# Side-chain swaps in a minibinder for ribonuclease Fl1

Target, the extracellular guanyl-specific ribonuclease Fl1 of Gibberella baccata: EASTCGSTPYSASQVRAAANAACQYYQSDDTAGSTTYPHTYNNYEGFDFAVNGPYQEFPIRTGGVYSGGSPGADRVIINTSCQYAGAITHTGASGNNFVGCSNST

Starting design, a helical minibinder of 65 residues: SEGMRQRSLRELQAAFERLLAAKPEGVPSMVFKKFFIALQRHEKRFGPSPEAGKILRLYQRAFVQ

Predicted starting complex, target first:
């Protein structure tokens, strides 16, 4: 599923690659480089994901699959069974809050 | 078990307190990563809890943007 987070478009391929990387790190009990991604996403914002939690969040960036450094504002969410849940972003939200990214047609 | 869960939480709290005392600039990045992986393994084994969530939030404020 392609998504747009704020004004940043991500193709279905980019979304899938980020979700797959999150799954691989999660399943191997690891994180990208020296970062804390992926990590538990508690869904305090109350997003109505089609798949049940618990969830993990992982950065999605335009320059390739996230491997360290600044996470940016945008995230993919998977559950602990590695099903894709959605994309969320700090862009357009206050503080550390998230809003949902838009799906593209 | 609850006893094993509480022992795991005490060990995580003690490890976190040692990280805080050492200041971020004096602790290698891999030490922070190892602590976080231990916290995530706790959540995998015992499920989410208020205590583990508090440690994660404090860690993120202290060491991660």
């Amino acid at each position: 599923e392609a998504s747009t987070c704020g004004s940043t478009p991500y193709s279905a391929s980019q979304v899938r690659a980020a979700a797959n990387a999150a799954c691989q790190y999660y399943q191997s009990d690891d994180t990208a480089g020296s970062t804390t991604y992926p990590h538990t996403y508690n869904n305090y914002e109350g997003f109505d994901f089609a798949v049940n939690g618990p969830y993990q969040e992982f950065p999605i960036r335009t320059g390739g699959v996230y491997s360290g450094g600044s996470p940016g504002a945008d995230r993919v969410i998977i559950n602990t069974s590695c099903q894709y849940a959605g994309a969320i972003t700090h862009t357009g939200a206050s503080g550390n809050n998230f809003v949902g990214c838009s799906n593209s047609t | 078990s609850e006893g094993m869960r509480q022992r795991s939480l005490r060990e995580l709290q003690a490890a976190f307190e040692r990280l805080l005392a050492a200041k971020p600039e004096g602790v290698p990045s891999m030490v922070f990563k190892k602590f976080f992986i231990a916290l995530q393994r706790h959540e995998k084994r015992f499920g989410p809890s208020p205590e583990a969530g508090k440690i994660l939030r404090l860690y993120q404020r202290a060491f991660v943007q």

The site lay mostly on target loops. It ran from the helical Y26 and Q27, past the acidic D29 and D30, through a stretch rich in serine and threonine to H39, T40, N42 and Y44. Target P54, P71 and H90 and the strand residues Q56, E57 and R75 completed it.

All structures and outcomes here were computed, and none was measured in an experiment.

## Step 1: R41Y, E43W, K44I

Swapping R to Y at position 41, E to W at 43 and K to I at 44 ranked worse than the start, which remained the running best. Charged residues on binder helix 2 gave way to bulky, largely nonpolar ones. Neither design could be placed reliably on the target, so contacts offered no explanation.

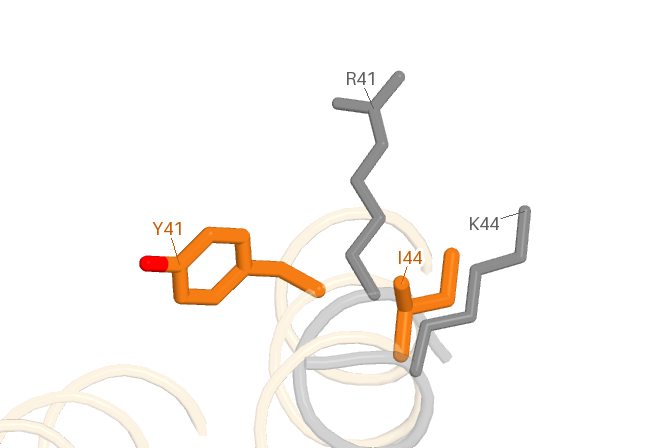
K44I and R41Y, with the old binder laid onto the new pose, old side chains gray and new ones orange; target residues, blue in close-ups, were too distant to draw. In every panel, a dashed line is a polar contact in that particular model; only those that persist from model to model count as bonds in the text.

## Step 2: S29A, F32L, R57H

Changing S to A at position 29 and F to L at 32 in helix 2, with R to H at 57 in helix 3, ranked far better and gave a new running best. The binder now had a credible placement, yet none of the new residues held a steady target contact. The benefit may have come through helix stability or internal packing, and it could not be assigned to any one swap.

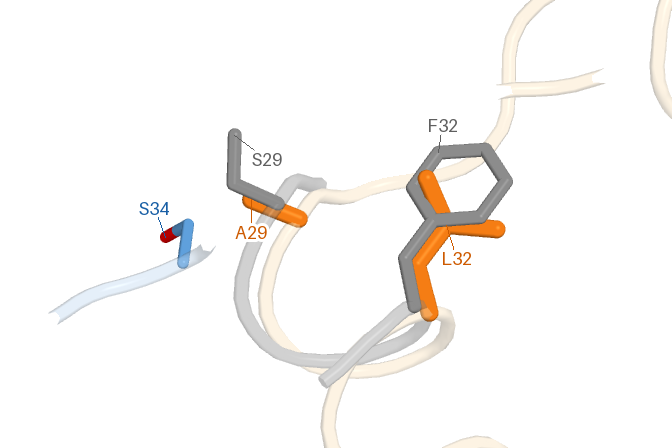
S29A and F32L, shown with target S34.

## Step 3: Q40G, P48R, L56T

The swaps Q to G at position 40, P to R at 48 and L to T at 56 were probably inferior by the score and were not kept. In helix 2, binder Q40 had hydrogen-bonded to the target's P38 backbone and rested against H39, while glycine did neither. In the following loop, R48 kept proline's contact with target P54 but lost T40. In helix 3, T56 only grazed target H39, where leucine had packed. Thinner coverage of H39 may have outweighed new contacts near target S34.

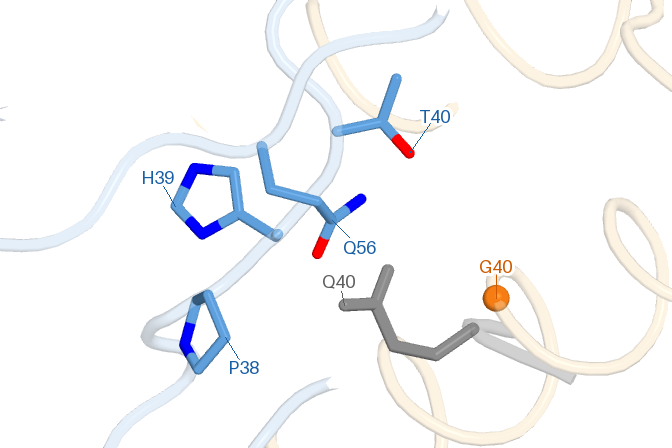
Q40G, shown with target P38, H39, T40 and Q56.

## Step 4: R5K, Q40R, Q65N

With R to K at position 5, Q to R at 40 and Q to N at 65, predicted binding was reduced, and the running best stood. Position 5, in helix 1, had no lasting target contact either way, and the terminal N65 lost a faint touch on target P71. The longer R40 bonded to the backbone of target Y25, D30 and P38. However, binder R41 lost its salt bridge to target D29, and binder E43 its hydrogen bond to target T40. Arginine may have gained its bonds at its neighbors' expense.

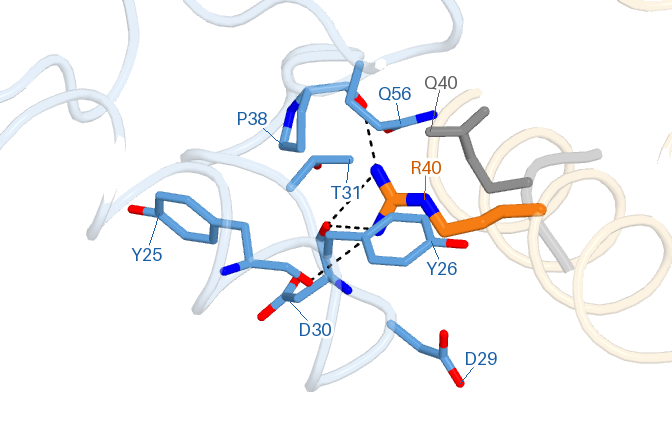
Q40R amid target residues including Y25, Y26, D29, D30 and P38.

## Step 5: F36A, I37L, L56Q

Together, F to A at position 36, I to L at 37 and L to Q at 56 were predicted to stabilize the complex, and all were carried forward. On helix 2, the small A36 still met target T36 but no longer T31, and L37 retained target D30 while releasing D29. Binder Q56 traded leucine's contact with target H39 for packing and a hydrogen bond with target T40. An amide plausibly suited that hydroxyl-bearing residue, though its share was not isolated. Binder K33 also gained contacts with target T31 and S34.

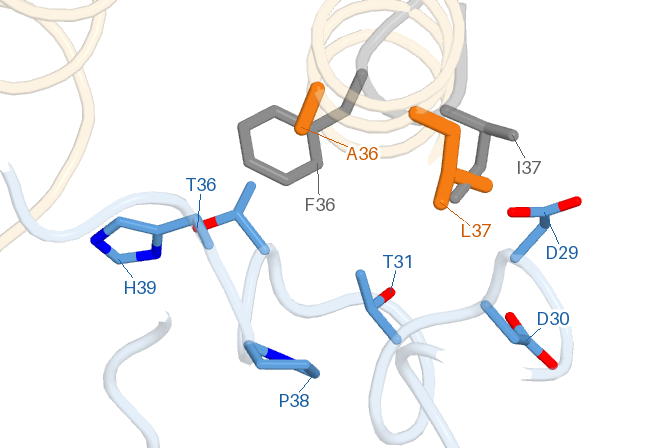
I37L and F36A, shown with target D29, D30, T31, T36, P38 and H39.

## Step 6: K33H, E43H, P48R

Swapping K to H at position 33, E to H at 43 and P to R at 48 ranked far worse and was discarded. No dependable binding arrangement remained. Binder K33 had formed a salt bridge with target D30 and hydrogen bonds with T31 and G33, while binder E43 had bonded to target T40. Histidine, shorter than lysine and mostly neutral, probably could not sustain the network at 33, although the other swaps may also have mattered.

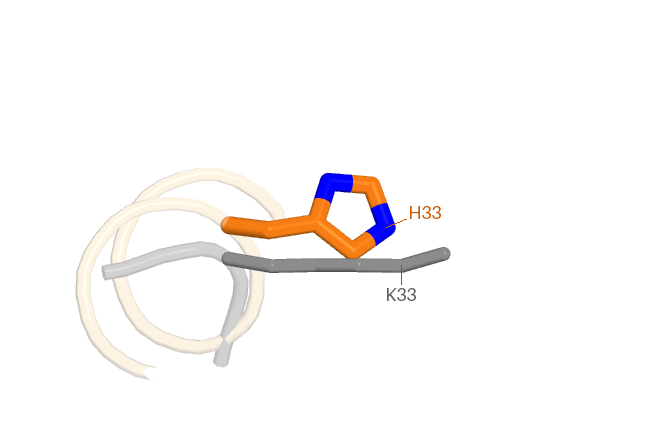
K33H, with the old binder laid onto the new pose.

## Step 7: K44S, H57L, Q60A

The combination of K to S at position 44, H to L at 57 and Q to A at 60 was predicted to diminish binding sharply and was dropped. The binder's placement became uncertain. Its K44 had paired with target D29, lain against Y26 and bonded to that residue's backbone. On helix 3, H57 had contacted target Y44, and Q60 had engaged target H39 and the T40 backbone. Serine and alanine presumably lacked the reach for these roles.

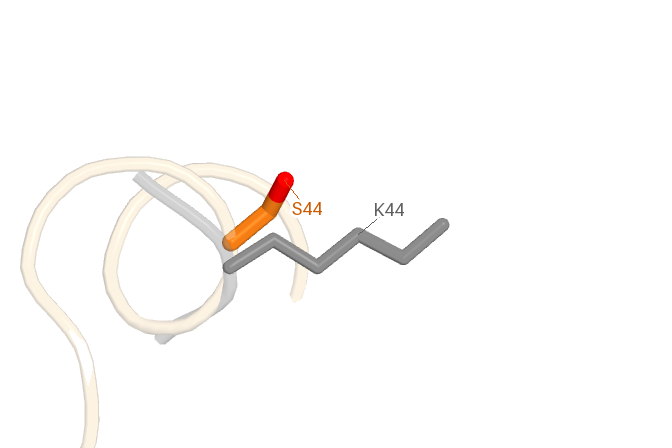
K44S, with the old binder superimposed on the new pose.

## Step 8: L32A, Q60E, Q65N

A variant with L to A at position 32, Q to E at 60 and Q to N at 65 was inferior by the score, leaving the running best in place. The binder shifted on the target. Its E60 bonded to target T36 instead of the T40 backbone, perhaps because glutamate cannot donate a hydrogen bond as glutamine can. Binder N65 lost the backbone bond to target Y37, and position 32 stayed marginal.

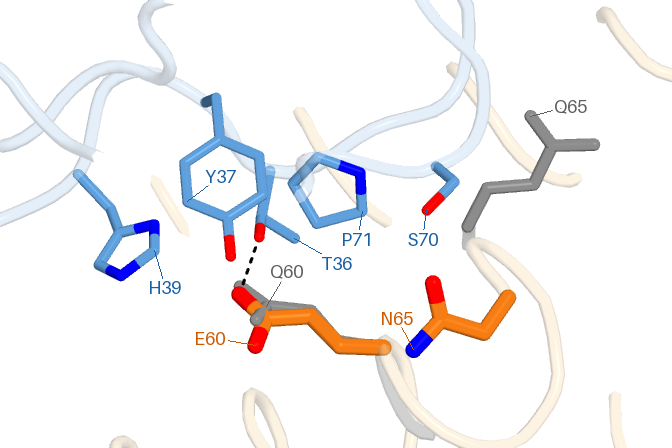
Q60E and Q65N with target T36, Y37, H39, S70 and P71, the old binder laid onto the new pose.

## Step 9: K44V, G53M, Q65W

Predicted binding after swapping K to V at position 44, G to M at 53 and Q to W at 65 was greatly reduced, and none was kept. The complex could no longer be modelled with confidence. Valine removed the charge facing target D29, methionine added bulk near target N42 and Y44, and tryptophan replaced a glutamine lying against target P71. Any of these might have contributed.

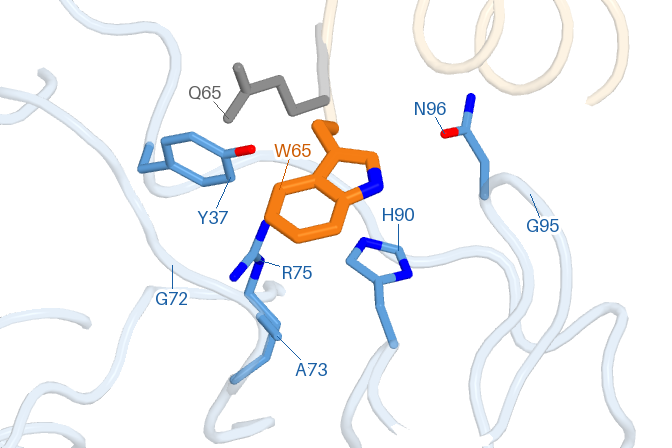
Q65W with target residues including Y37, R75, H90 and N96.

## Step 10: L20K, A29P, G53Q

Changing L to K at position 20, A to P at 29 and G to Q at 53 ranked about level with the running best, which was retained. Position 20, in helix 1, stayed out of steady contact, and P29 brushed target S34 as alanine had. Binder Q53 gave up only glycine's faint contacts with target N42 and Y44. These positions appeared peripheral.

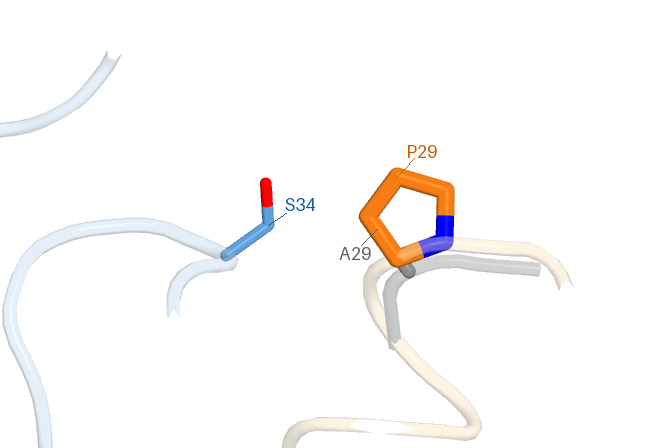
A29P, shown with target S34.

## Step 11: P48S

The single swap of P to S at position 48 left predicted binding essentially unchanged and was not adopted. Proline's ring had rested on target P54, whereas serine scarcely reached it. Binder Q40 also lost its bond to target T40, while binder V64 gained contact with target H39. Close packing from this loop seemed dispensable.

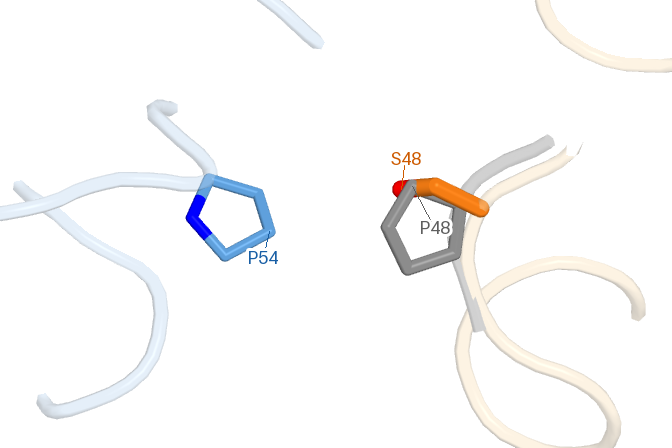
P48S, shown with target P54.

## Step 12: A52L

Swapping A to L at position 52 was far superior by the score and became the running best. Neither residue at this helix 3 position made steady contact with the target, so the interface did not explain the gain. The larger leucine may have packed within the binder and steadied its contact helices. That mechanism was an inference, but the effect belonged to this swap alone.

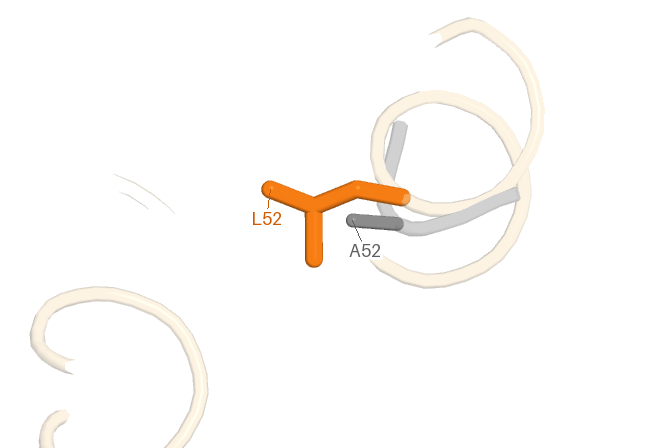
A52L, with no target residue near enough to draw.

## Step 13: K44R

With K to R at position 44, the design ranked about the same, so lysine stayed. Arginine preserved the salt bridge to target D29, along with the packing and backbone hydrogen bond at target Y26. Binder R41 gained its own bridge to D29 without a clear benefit. Either long, positive side chain appeared to suit position 44.

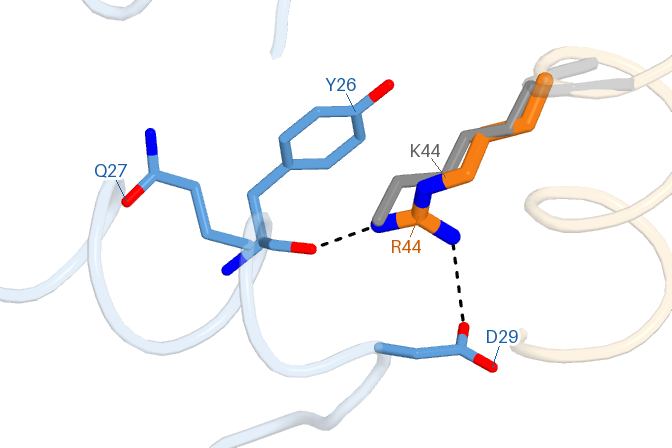
K44R, shown with target Y26, Q27 and D29.

## Step 14: V64P

The swap of V to P at position 64 was roughly equal by the score and was not carried forward. In the binder's tail, proline lost valine's contact with target T36, and the neighboring Q65 left target P71. Helix 2 picked up contacts with target T31, P38 and T40, which may have compensated.

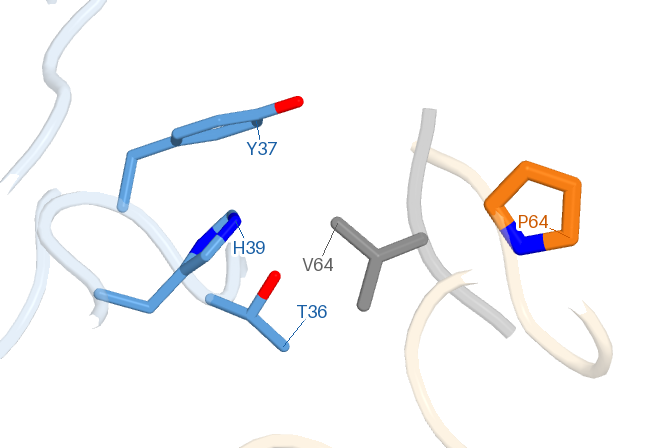
V64P, shown with target T36, Y37 and H39.

## Step 15: M30N, K33S, P48V

Combining M to N at position 30, K to S at 33 and P to V at 48 was predicted to destabilize the complex strongly, and the running best held. Binder N30 only skimmed target S34, where methionine had packed, while V48 maintained contact with target P54. Binder S33 still hydrogen-bonded to the target loop, at T31 and T35, but could not form the salt bridge to D30. As in step 6, the lost charge was a plausible but unisolated cause.

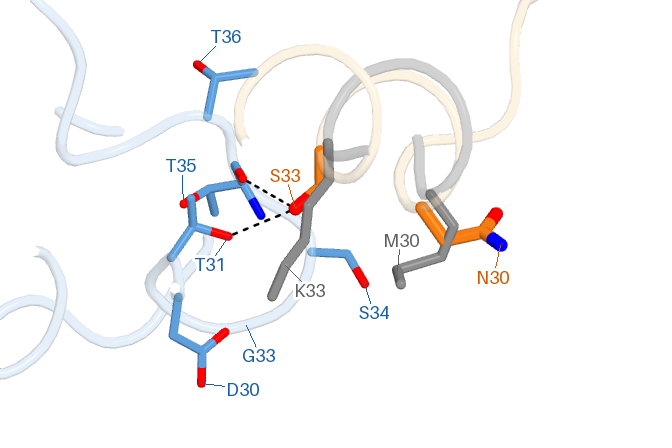
K33S and M30N, shown with target D30, T31 and G33 through T36.

## Step 16: L37K, Q60Y, Q65R

The swaps L to K at position 37, Q to Y at 60 and Q to R at 65 ranked far worse and were set aside. Despite its complementary charge, K37 hardly met target D29 and D30, and leucine's packing on D30 and T31 was gone. Binder Y60 kept target H39 but lost the T40 backbone bond. Binder R65 reached target H90, G95 and N96, yet these added contacts apparently could not offset the losses.

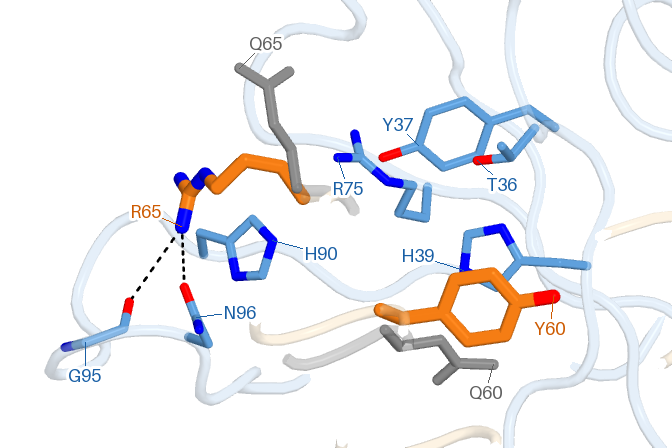
Q65R and Q60Y with target residues including Y37, H39, H90, G95 and N96.

## Step 17: A29K

After A to K at position 29, predicted binding was about unchanged, and alanine was retained. Both side chains merely grazed target S34, and lysine found no acidic partner. Together with step 10, this suggested a tolerant position at the rim.

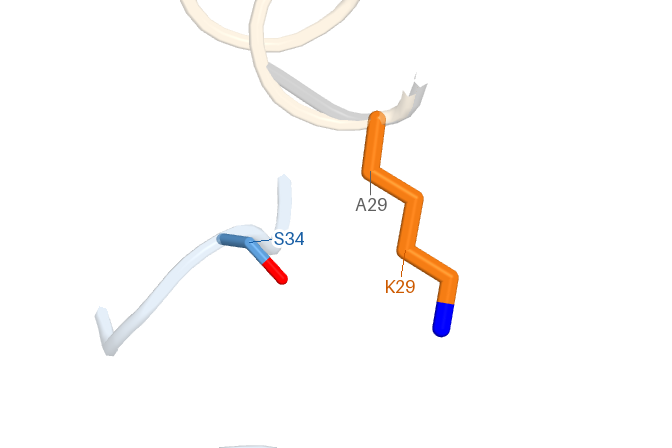
A29K, shown with target S34.

## Step 18: Q40Y, K44L, G53L

Changing Q to Y at position 40, K to L at 44 and G to L at 53 was far inferior by the score and was not kept. The variant lacked a reliable docking position. Binder Q40 had hydrogen-bonded to the target's T40 and Q56, a polar setting that tyrosine may have fitted poorly. Leucine at 44 could not pair with target D29, and leucine at 53 added bulk near target N42.

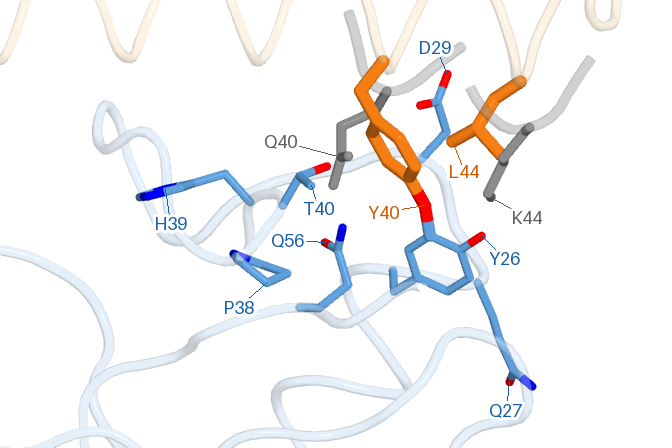
Q40Y and K44L with target residues including Y26, D29, T40 and Q56.

## The overall best design

The design from step 12 ranked best, far above the start: SEGMRQRSLRELQAAFERLLAAKPEGVPAMVLKKFALALQRHEKRFGPSPELGKIQHLYQRAFVQ

It carried A29, L32 and H57 from step 2, A36, L37 and Q56 from step 5, and L52 from step 12. Its interface was predicted with confidence.

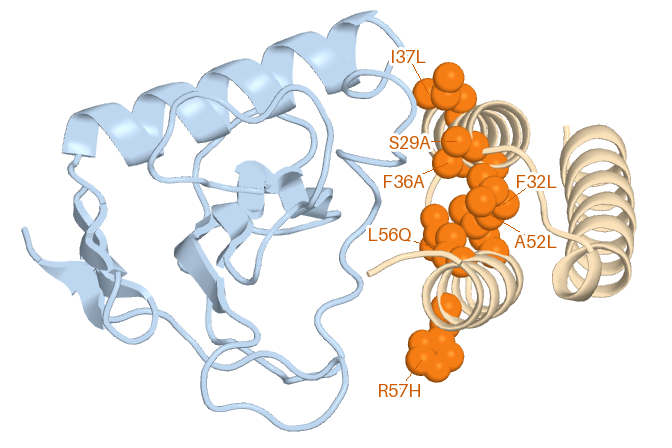
The whole final complex, with the target pale blue, the binder pale orange and side chains that differ from the start as orange spheres.

## What this target wants from a binder

The predictions favored long, positive side chains on helix 2 facing the target's acidic pair: lysine at 33 for D30, and lysine or arginine at 44 for D29 and the nearby Y26. Every variant that removed either charge ranked lower, though always alongside other swaps. Between them, the best design used a small A36 against target T36 and a nonpolar L37 against target D30 and T31.

Around target T40, the predictions favored hydrogen-bonding side chains, supplied by binder Q40, E43, Q56 and Q60. Binder M30, H57 and Q65 added packing on target S34, Y44 and P71, respectively. Leucine at 52 gave the only large gain traced to a single swap, without steady target contact. Binder positions 29, 48 and 64 tolerated the single swaps tried.

The predictions argued against combinations that neutralized binder position 33 or 44, replaced glutamine at 40 or 60, or put lysine at 37. New contacts were no guarantee of a better rank when established salt bridges or hydrogen bonds were given up with them.